The starting design is a 65-residue minibinder against ribose-phosphate diphosphokinase from Chytridiomycetes. It lays its second helix along a helix of the target, with support from its first helix, a loop and a strand. All structures and binding outcomes here are computed predictions, not experimental measurements.

Target: MLATAGVDHIITMDLHSSQIQGFFKSPVDNLVAEPCIARYIRDRFPNYQNGVVISKNAGGAKRVTSLADKLGIDFALIHRERYHINQPAHSKDDGLEGIETRLTLVGDVKDKICFMLDDIIDGTHSFLDSSEHLKRCGAFKVYIIATHGILSGNAVQEIEECDAVDEVIVTNTYPFPDWKVAASKKLHFIDISGVLAEAIRRTHNGESISYLFHTAI

Starting design: HSEEEEREKLIRKIARELIQLIKSKKGKITDEDVEEIAKLLKELLKYGPITFVISKNTLILKVQR

This is the structural model for those sequences.
């Protein structure tokens, strides 16, 4: 009963299969996410031009500069440093070897709307401590934006309880049960179904889908 | 019936409607058709993870647990 349809290309939307994960890490991943996110920001936040795109680490620099360029706004990076503190010379085994993380902002967020951009949010710890750091640096609002919102365990409750985070915005590439959605005031969703439908149309009509990389739908 | 069986029934129903819609088009898919396809895809995304594979004249829908 798996019926066939008249299309010429393989488009994979599997979010969880380890065998088909190129959707998140290939040009196809950019087909949907960045243009949808940019359009969402322009439509939802009329004052987005007072915004800054934030990476919570140096590894995200390319991603955040790409979105910042598309929006015509600045970007900033959070640098993470780890220290050893409380190092008693005669402690052994369960010694009180403290490890502390220091966050340093490279950029300026004072009185700005911060859009913290990443591919995936599951555990919240690094997102929440980064958001608190941005608030300490004078940020006006902090929005976490991730393509894939896994948010397992207590993640939604941790977000709701964090005063530093104004909203968390994810796409509907990862399904949420209705009860989990209803439990959140801060969780918002970007619908990618329109872009996927356009990809199907272009494939069916014998058109290139590479055009979608350059157009917000 | 179990919750998983109801989920599978709904996914198959929506997938059949999507495939029927695409197969009924002998010419080009129009803007109005895209709206309906998007609506069906939005419904399917609620039940994901779901793999879509589009190859030439084949749309394959694989339901993951």
């Amino acid at each position: 009963m798996l019926a066939t349809a008249g299309v010429d290309h393989i488009i994979t939307m599997d979010l969880h299969s380890s065998q088909i994960q190129g959707f998140f890490k290939s040009p196809v991943d950019n087909l949907v996410a960045e243009p949808c996110i940019a359009r969402y920001i322009r439509d939802r936040f009329p004052n987005y031009q007072n915004g800054v795109v934030i990476s919570k680490n140096a590894g995200g620099a390319k991603r955040v500069t790409s979105l910042a360029d598309k929006l015509g706004i600045d970007f900033a990076l959070i640098h993470r440093e780890r220290y050893h503190i409380n190092q008693p010379a005669h402690s052994k085994d369960d010694g009180l070897e403290g490890i502390e993380t220091r966050l340093t902002l490279v950029g300026d967020v004072k009185d700005k709307i911060c859009f913290m951009l990443d591919d995936i949010i599951d555990g919240t710890h690094s997102f929440l401590d980064s958001s608190e750091h941005l608030k300490r640096c004078g940020a006006f609002k902090v929005y976490i934006i991730a393509t894939h919102g896994i948010l397992s365990g207590n993640a939604v409750q941790e977000i709701e309880e964090c005063d530093a985070v104004d909203e968390v915005i994810v796409t509907n590439t990862y399904p949420f049960p209705d009860w989990k959605v209803a439990a959140s005031k801060k969780l918002h969703f970007i619908d990618i179904s329109g872009v996927l439908a356009e990809a199907i149309r272009r494939t069916h009509n014998g058109e290139s889908i590479s055009y979608l990389f350059h157009t917000a739908i | 019936h179990s919750e998983e069986e109801e989920r599978e029934k709904l996914i198959r129903k929506i997938a059949r409607e999507l495939i029927q819609l695409i197969k009924s088009k002998k010419g080009k898919i129009t803007d109005e058709d895209v709206e309906e396809i998007a609506k069906l895809l939005k419904e399917l995304l609620k039940y994901g993870p779901i793999t879509f594979v589009i190859s030439k004249n084949t749309l394959i829908l694989k339901v993951q647990r």

Binder Val34, Ile37 and Leu41 gather around target Ala197, while binder Asp31 and Lys42 form salt bridges with target Arg201 and Asp191. Each mutant is made from, and compared with, the best design so far, called the incumbent.

Introduced into the binder, alanine 38 to proline and glycine 48 to phenylalanine give a predicted affinity that is severely compromised. Ala38 hydrogen-bonds through its backbone to target Ser193, and Gly48 grazes target Pro175. The mutant cannot be placed reliably, so helix distortion by proline and crowding by phenylalanine remain conjectures.

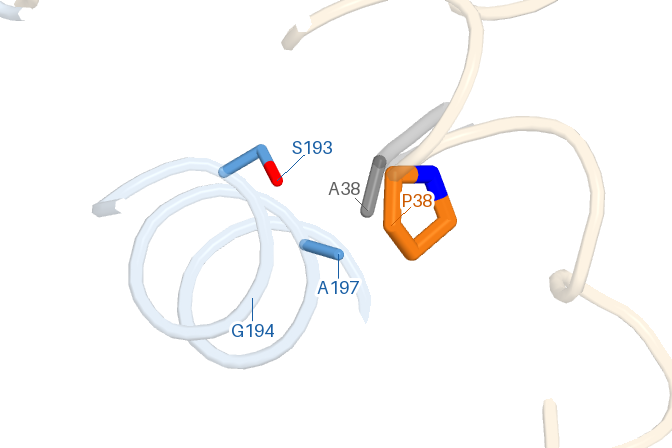
Alanine 38 to proline near target Ser193 and Ala197, with the old side chain gray, the new orange and target residues blue. These views use one predicted model apiece and draw its polar contacts as dashes; the text goes by what most predictions agree on, which may be fewer bonds.

In the computational screen, glycine 48 to alanine, isoleucine 54 to leucine and serine 55 to arginine are predicted to strengthen binding. Ala48 lightly meets target Thr173 and Pro175, Leu54 trades target Thr203 for marginal contacts, and position 55 still has no stable partner. The binder resettles, bringing its Pro49 against target Ile20 and Phe23, and this added hydrophobic contact may explain the gain. The mutant becomes the incumbent.

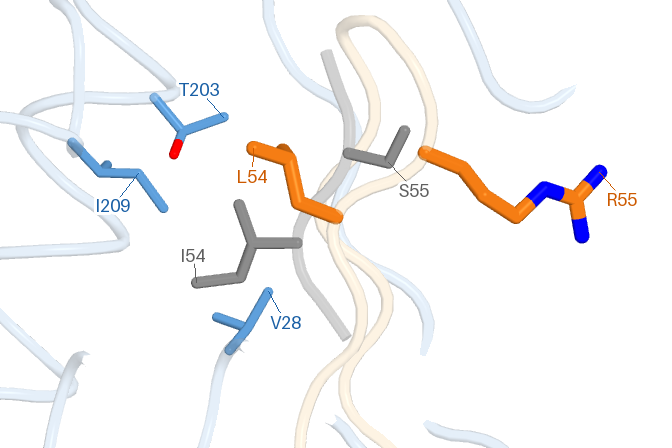
Isoleucine 54 to leucine and serine 55 to arginine, old binder overlaid on the new pose, with target Val28, Thr203 and Ile209.

Introduced into the incumbent, leucine 45 to methionine and phenylalanine 52 to leucine produce a predicted gain in binding. Met45 keeps target Asn172, Thr173 and Ser193 and also reaches Leu196, as binder Ile50 now does. Leu52 gives up target Val32 and Ala199 but retains Val28, Leu196 and its backbone hydrogen bonds. Better packing around Leu196 plausibly outweighs the loss of binder Asp31's salt bridge. Both mutations are carried forward.

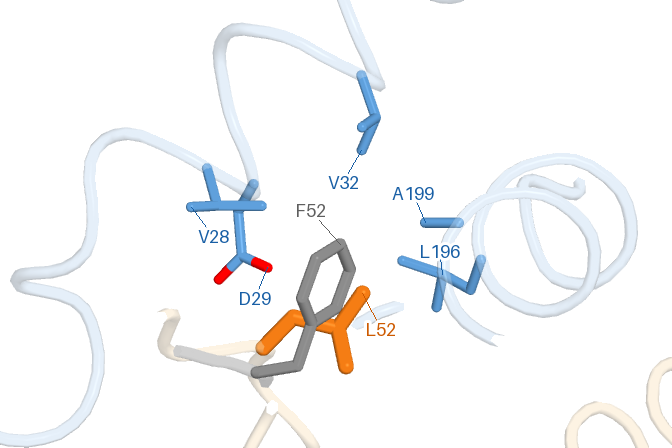
Phenylalanine 52 to leucine beside target Val28, Val32, Leu196 and Ala199.

Isoleucine 29 to methionine with valine 53 to isoleucine is expected to leave the binder about as potent as the incumbent, which is retained. Met29 preserves contact with target Arg201 and His204 and the backbone hydrogen bond to Asn205. Either residue at 53 only brushes target Ser26.

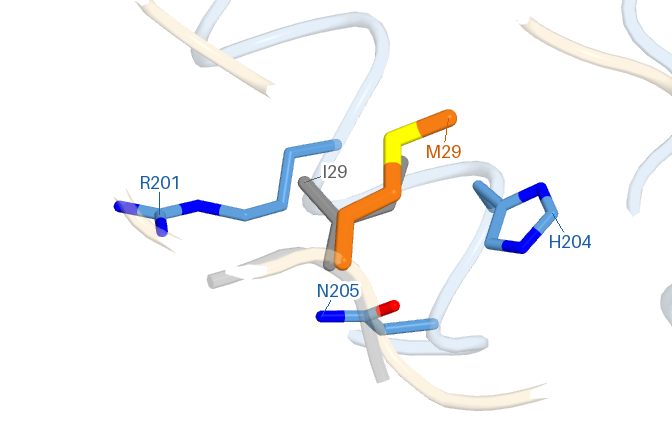
Isoleucine 29 to methionine with target Arg201, His204 and Asn205.

Methionine 45 to isoleucine and isoleucine 50 to serine give a predicted affinity that is greatly reduced. Both positions lose their hold on target Leu196, and position 50 loses its backbone hydrogen bond to target Thr173 as the binder moves. Shorter side chains probably leave this hydrophobic patch underfilled.

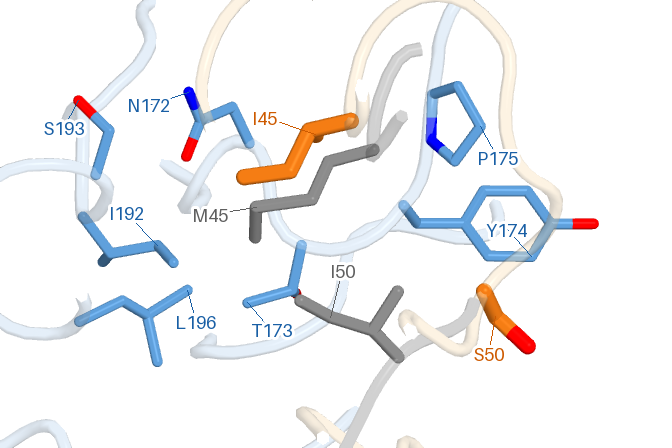
Methionine 45 to isoleucine and isoleucine 50 to serine near target Thr173 and Leu196.

In the screen, isoleucine 29 to serine and glutamine 64 to aspartate are predicted to weaken binding. Ser29 keeps target Arg201 but loses His204 and Asn205, suggesting that this loop needs a larger, nonpolar residue. Asp64 stays against target Phe23 and swaps contact with Ser17 for a hydrogen bond to the Ser18 backbone.

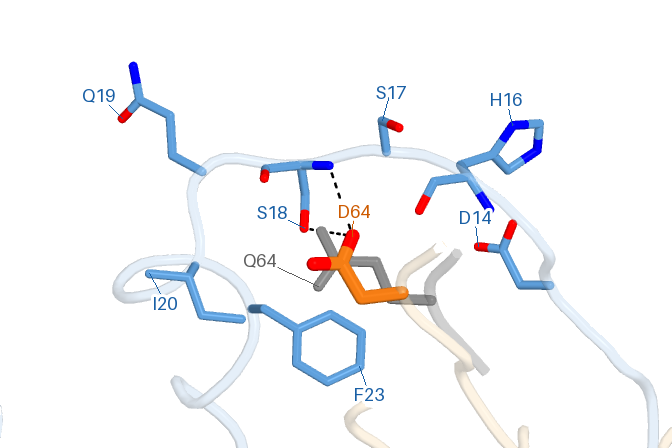
Glutamine 64 to aspartate near target Ser17, Ser18 and Phe23.

In the incumbent, threonine 30 to aspartate, isoleucine 37 to serine and lysine 42 to methionine produce a predicted loss in binding. Asp30 gains only a glancing contact with target Arg201, and Ser37 largely withdraws from target Ala197. Met42 reaches target Phe189 but, being uncharged, cannot keep the salt bridge to Asp191. Either loss could contribute, and the binder also changes position.

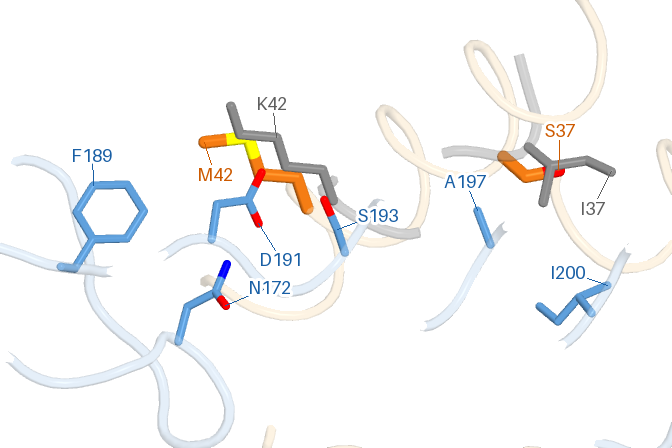
Lysine 42 to methionine and isoleucine 37 to serine with target Phe189, Asp191 and Ala197.

Isoleucine 19 to valine, leucine 41 to glycine and alanine 48 to glutamine are expected to render the binder far less potent. Val19 gains target Met13, while Gln48 only skims target Pro175. Gly41 abandons target Leu196 and Ala197, probably leaving a cavity and loosening its own helix as the binder slips.

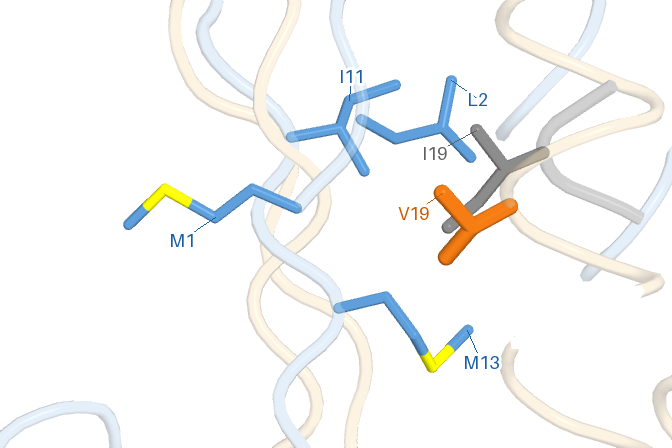
Isoleucine 19 to valine near target Ile11 and Met13.

Lysine 46 to arginine and alanine 48 to isoleucine give a predicted affinity that is compromised. Both positions remain peripheral to target Pro175, so their own contacts explain little. Elsewhere, binder Ile50 and Thr51 lose target Leu196 and Phe24, perhaps because the neighboring loop is disturbed.

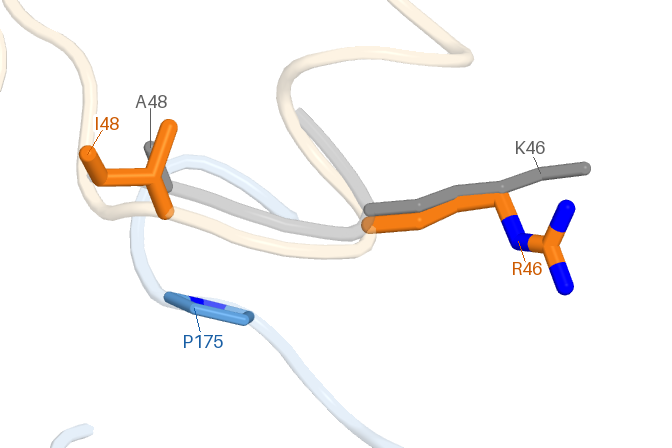
Alanine 48 to isoleucine and lysine 46 to arginine beside target Pro175.

In the screen, lysine 25 to tyrosine and threonine 58 to asparagine are predicted to leave binding essentially unchanged. Tyr25 lacks the backbone hydrogen bond to target His204, and Asn58 loosens contact with target Ile10. New contacts from binder Ile37 and Leu59 to target Ile200 and Ala199 may compensate. The incumbent stands.

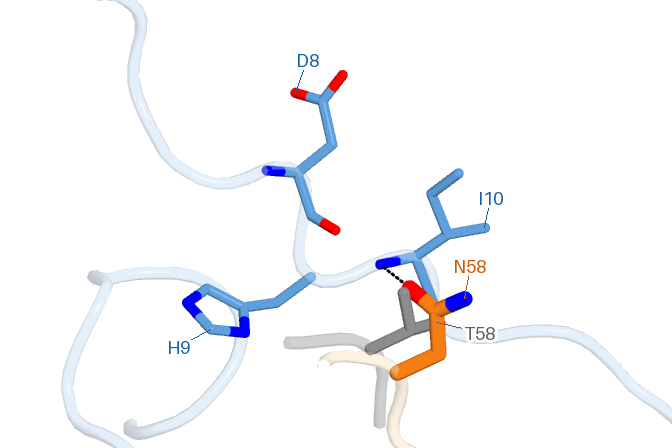
Threonine 58 to asparagine with target Asp8, His9 and Ile10.

Introduced into the incumbent, leucine 41 to histidine and arginine 65 to isoleucine produce a large predicted loss in binding. His41 keeps target Leu196 but loses Ala197, and its polar ring likely suits this nonpolar surface poorly. Ile65 still touches target Leu15, exchanging a hydrogen bond to that residue for a backbone one with His16.

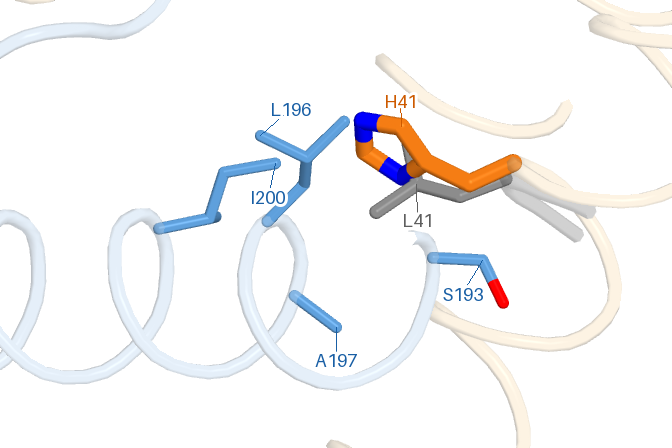
Leucine 41 to histidine near target Leu196, Ala197 and Ile200.

Leucine 61 to lysine with glutamine 64 to lysine is expected to make the binder less potent. Leu61 pairs its backbone with target Thr12, and Gln64 rests against target Ser17 and Phe23. Neither lysine holds a lasting contact in the altered pose, suggesting that the added charges unsettle the strand pairing.

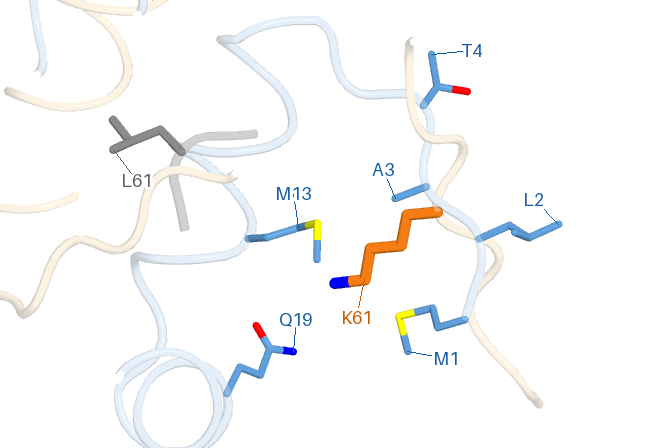
Leucine 61 to lysine, old binder overlaid on the new pose, near target Met13 and Gln19.

Methionine 45 to glutamine and leucine 59 to glutamate give a predicted affinity that is reduced. Gln45 hydrogen-bonds to target Asn172 but leaves Leu196. Glu59 loses target Ile200 and Thr203 as well as backbone pairing with Ile10. The new polar bonds apparently cannot repay these losses.

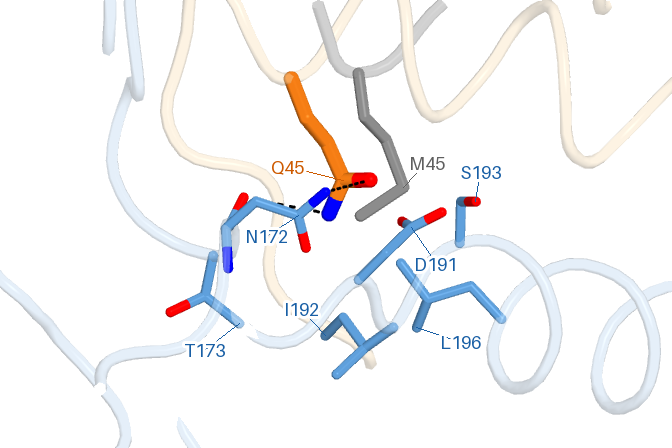
Methionine 45 to glutamine with target Asn172, Thr173 and Leu196.

In the screen, lysine 28 to proline, isoleucine 29 to methionine and valine 53 to isoleucine are predicted to leave binding about the same, and are not kept. The latter two behave as before. Pro28 has less contact with target Asn205, so the lysine's contribution appears dispensable.

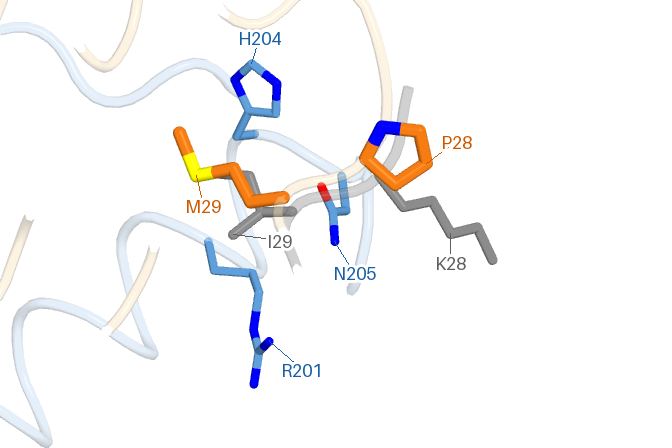
Isoleucine 29 to methionine and lysine 28 to proline near target Arg201, His204 and Asn205.

In the incumbent, lysine 25 to isoleucine, isoleucine 50 to valine and leucine 52 to methionine produce no net change in predicted binding. The backbone hydrogen bonds of all three positions survive. Val50 falls short of target Leu196, while Met52 extends to target Ile200, possibly an even trade. The incumbent remains.

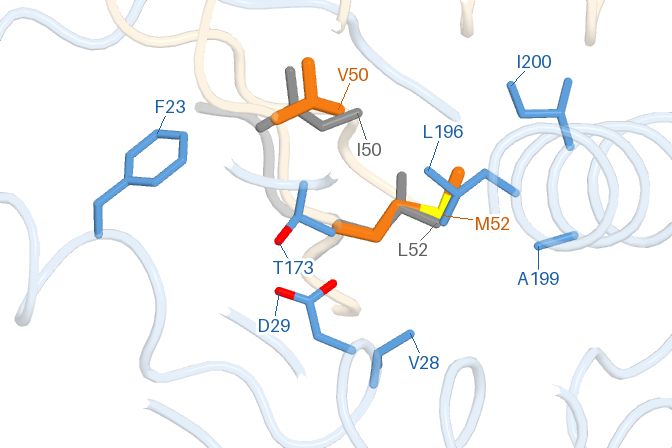
Leucine 52 to methionine and isoleucine 50 to valine with target Val28, Leu196 and Ile200.

Isoleucine 37 to glutamate, isoleucine 50 to glutamate and leucine 59 to tyrosine are expected to render the binder much less potent. The original residues cover target Ala197, Leu196 and Ile200, respectively. No dependable arrangement emerges for the mutant, but placing charges and a bulky ring against this hydrophobic face is a plausible cause.

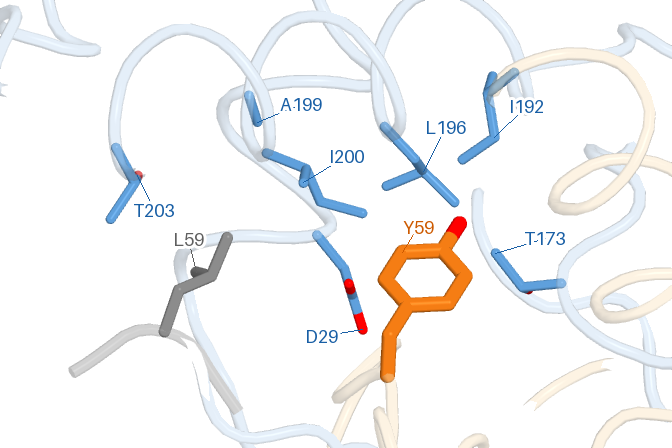
Leucine 59 to tyrosine, overlaid on the incumbent's pose, near target Ile200 and Thr203.

Arginine 12 to alanine, alanine 48 to serine and proline 49 to arginine give a predicted affinity that is diminished. Ala12 loses target Leu15, while Ser48 remains marginal. In the repositioned binder, Arg49 keeps target Tyr174 but loses Ile20, Phe23 and Pro175, a nonpolar cluster that compact proline probably fits better.

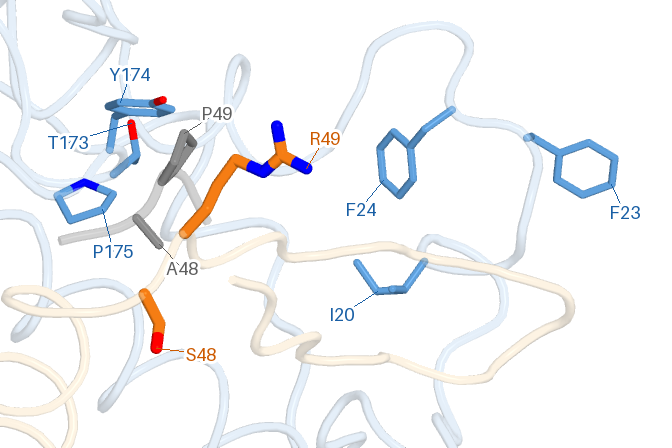
Proline 49 to arginine and alanine 48 to serine with target Ile20, Phe23, Tyr174 and Pro175.

In the screen, isoleucine 29 to methionine, isoleucine 60 to threonine and glutamine 64 to histidine are predicted to leave binding much as it is. Met29 again preserves its contacts, and position 60 stays peripheral. His64 keeps target Phe23 and trades Ser17 for Ile20 and a hydrogen bond to the Ser18 backbone, perhaps offsetting binder Pro49's lost contact with Phe23. The incumbent is retained.

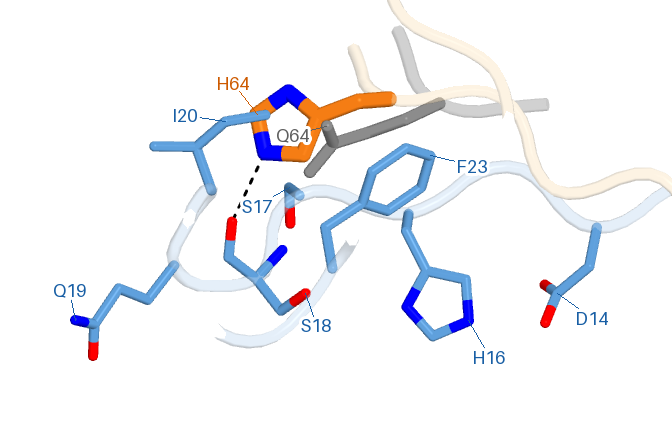
Glutamine 64 to histidine near target Ser18, Ile20 and Phe23.

The best design is the third mutant, which carries Met45, Ala48, Leu52, Leu54 and Arg55. It has a confidently modelled interface and is predicted to bind far better than the start.

Final design: HSEEEEREKLIRKIARELIQLIKSKKGKITDEDVEEIAKLLKELMKYAPITLVLRKNTLILKVQR

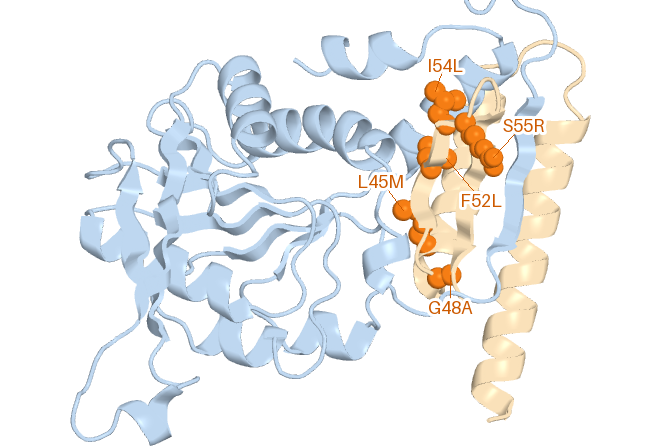
The final complex, with the target pale blue, the binder pale orange and side chains differing from the start as orange spheres.

Because mutations come in groups, preferences at single positions are inferences. The predictions favor aliphatic side chains at binder positions 37, 41, 50, 52 and 59, with methionine at 45, covering target Leu196, Ala197 and Ile200. They also favor Pro49 against target Ile20 and Phe23, isoleucine or methionine at 29 beside target His204, and Lys42 opposite target Asp191. Backbone pairing from binder residues 59, 61 and 63 to target Ile10, Thr12 and Asp14 is worth preserving. By contrast, the salt bridge from binder Asp31 to target Arg201 returns in many mutants without predicted benefit. The changes to avoid are polar, charged or much smaller residues on the hydrophobic face, added lysines in the pairing strand and, more tentatively, proline within the second helix or anything larger than alanine at 48.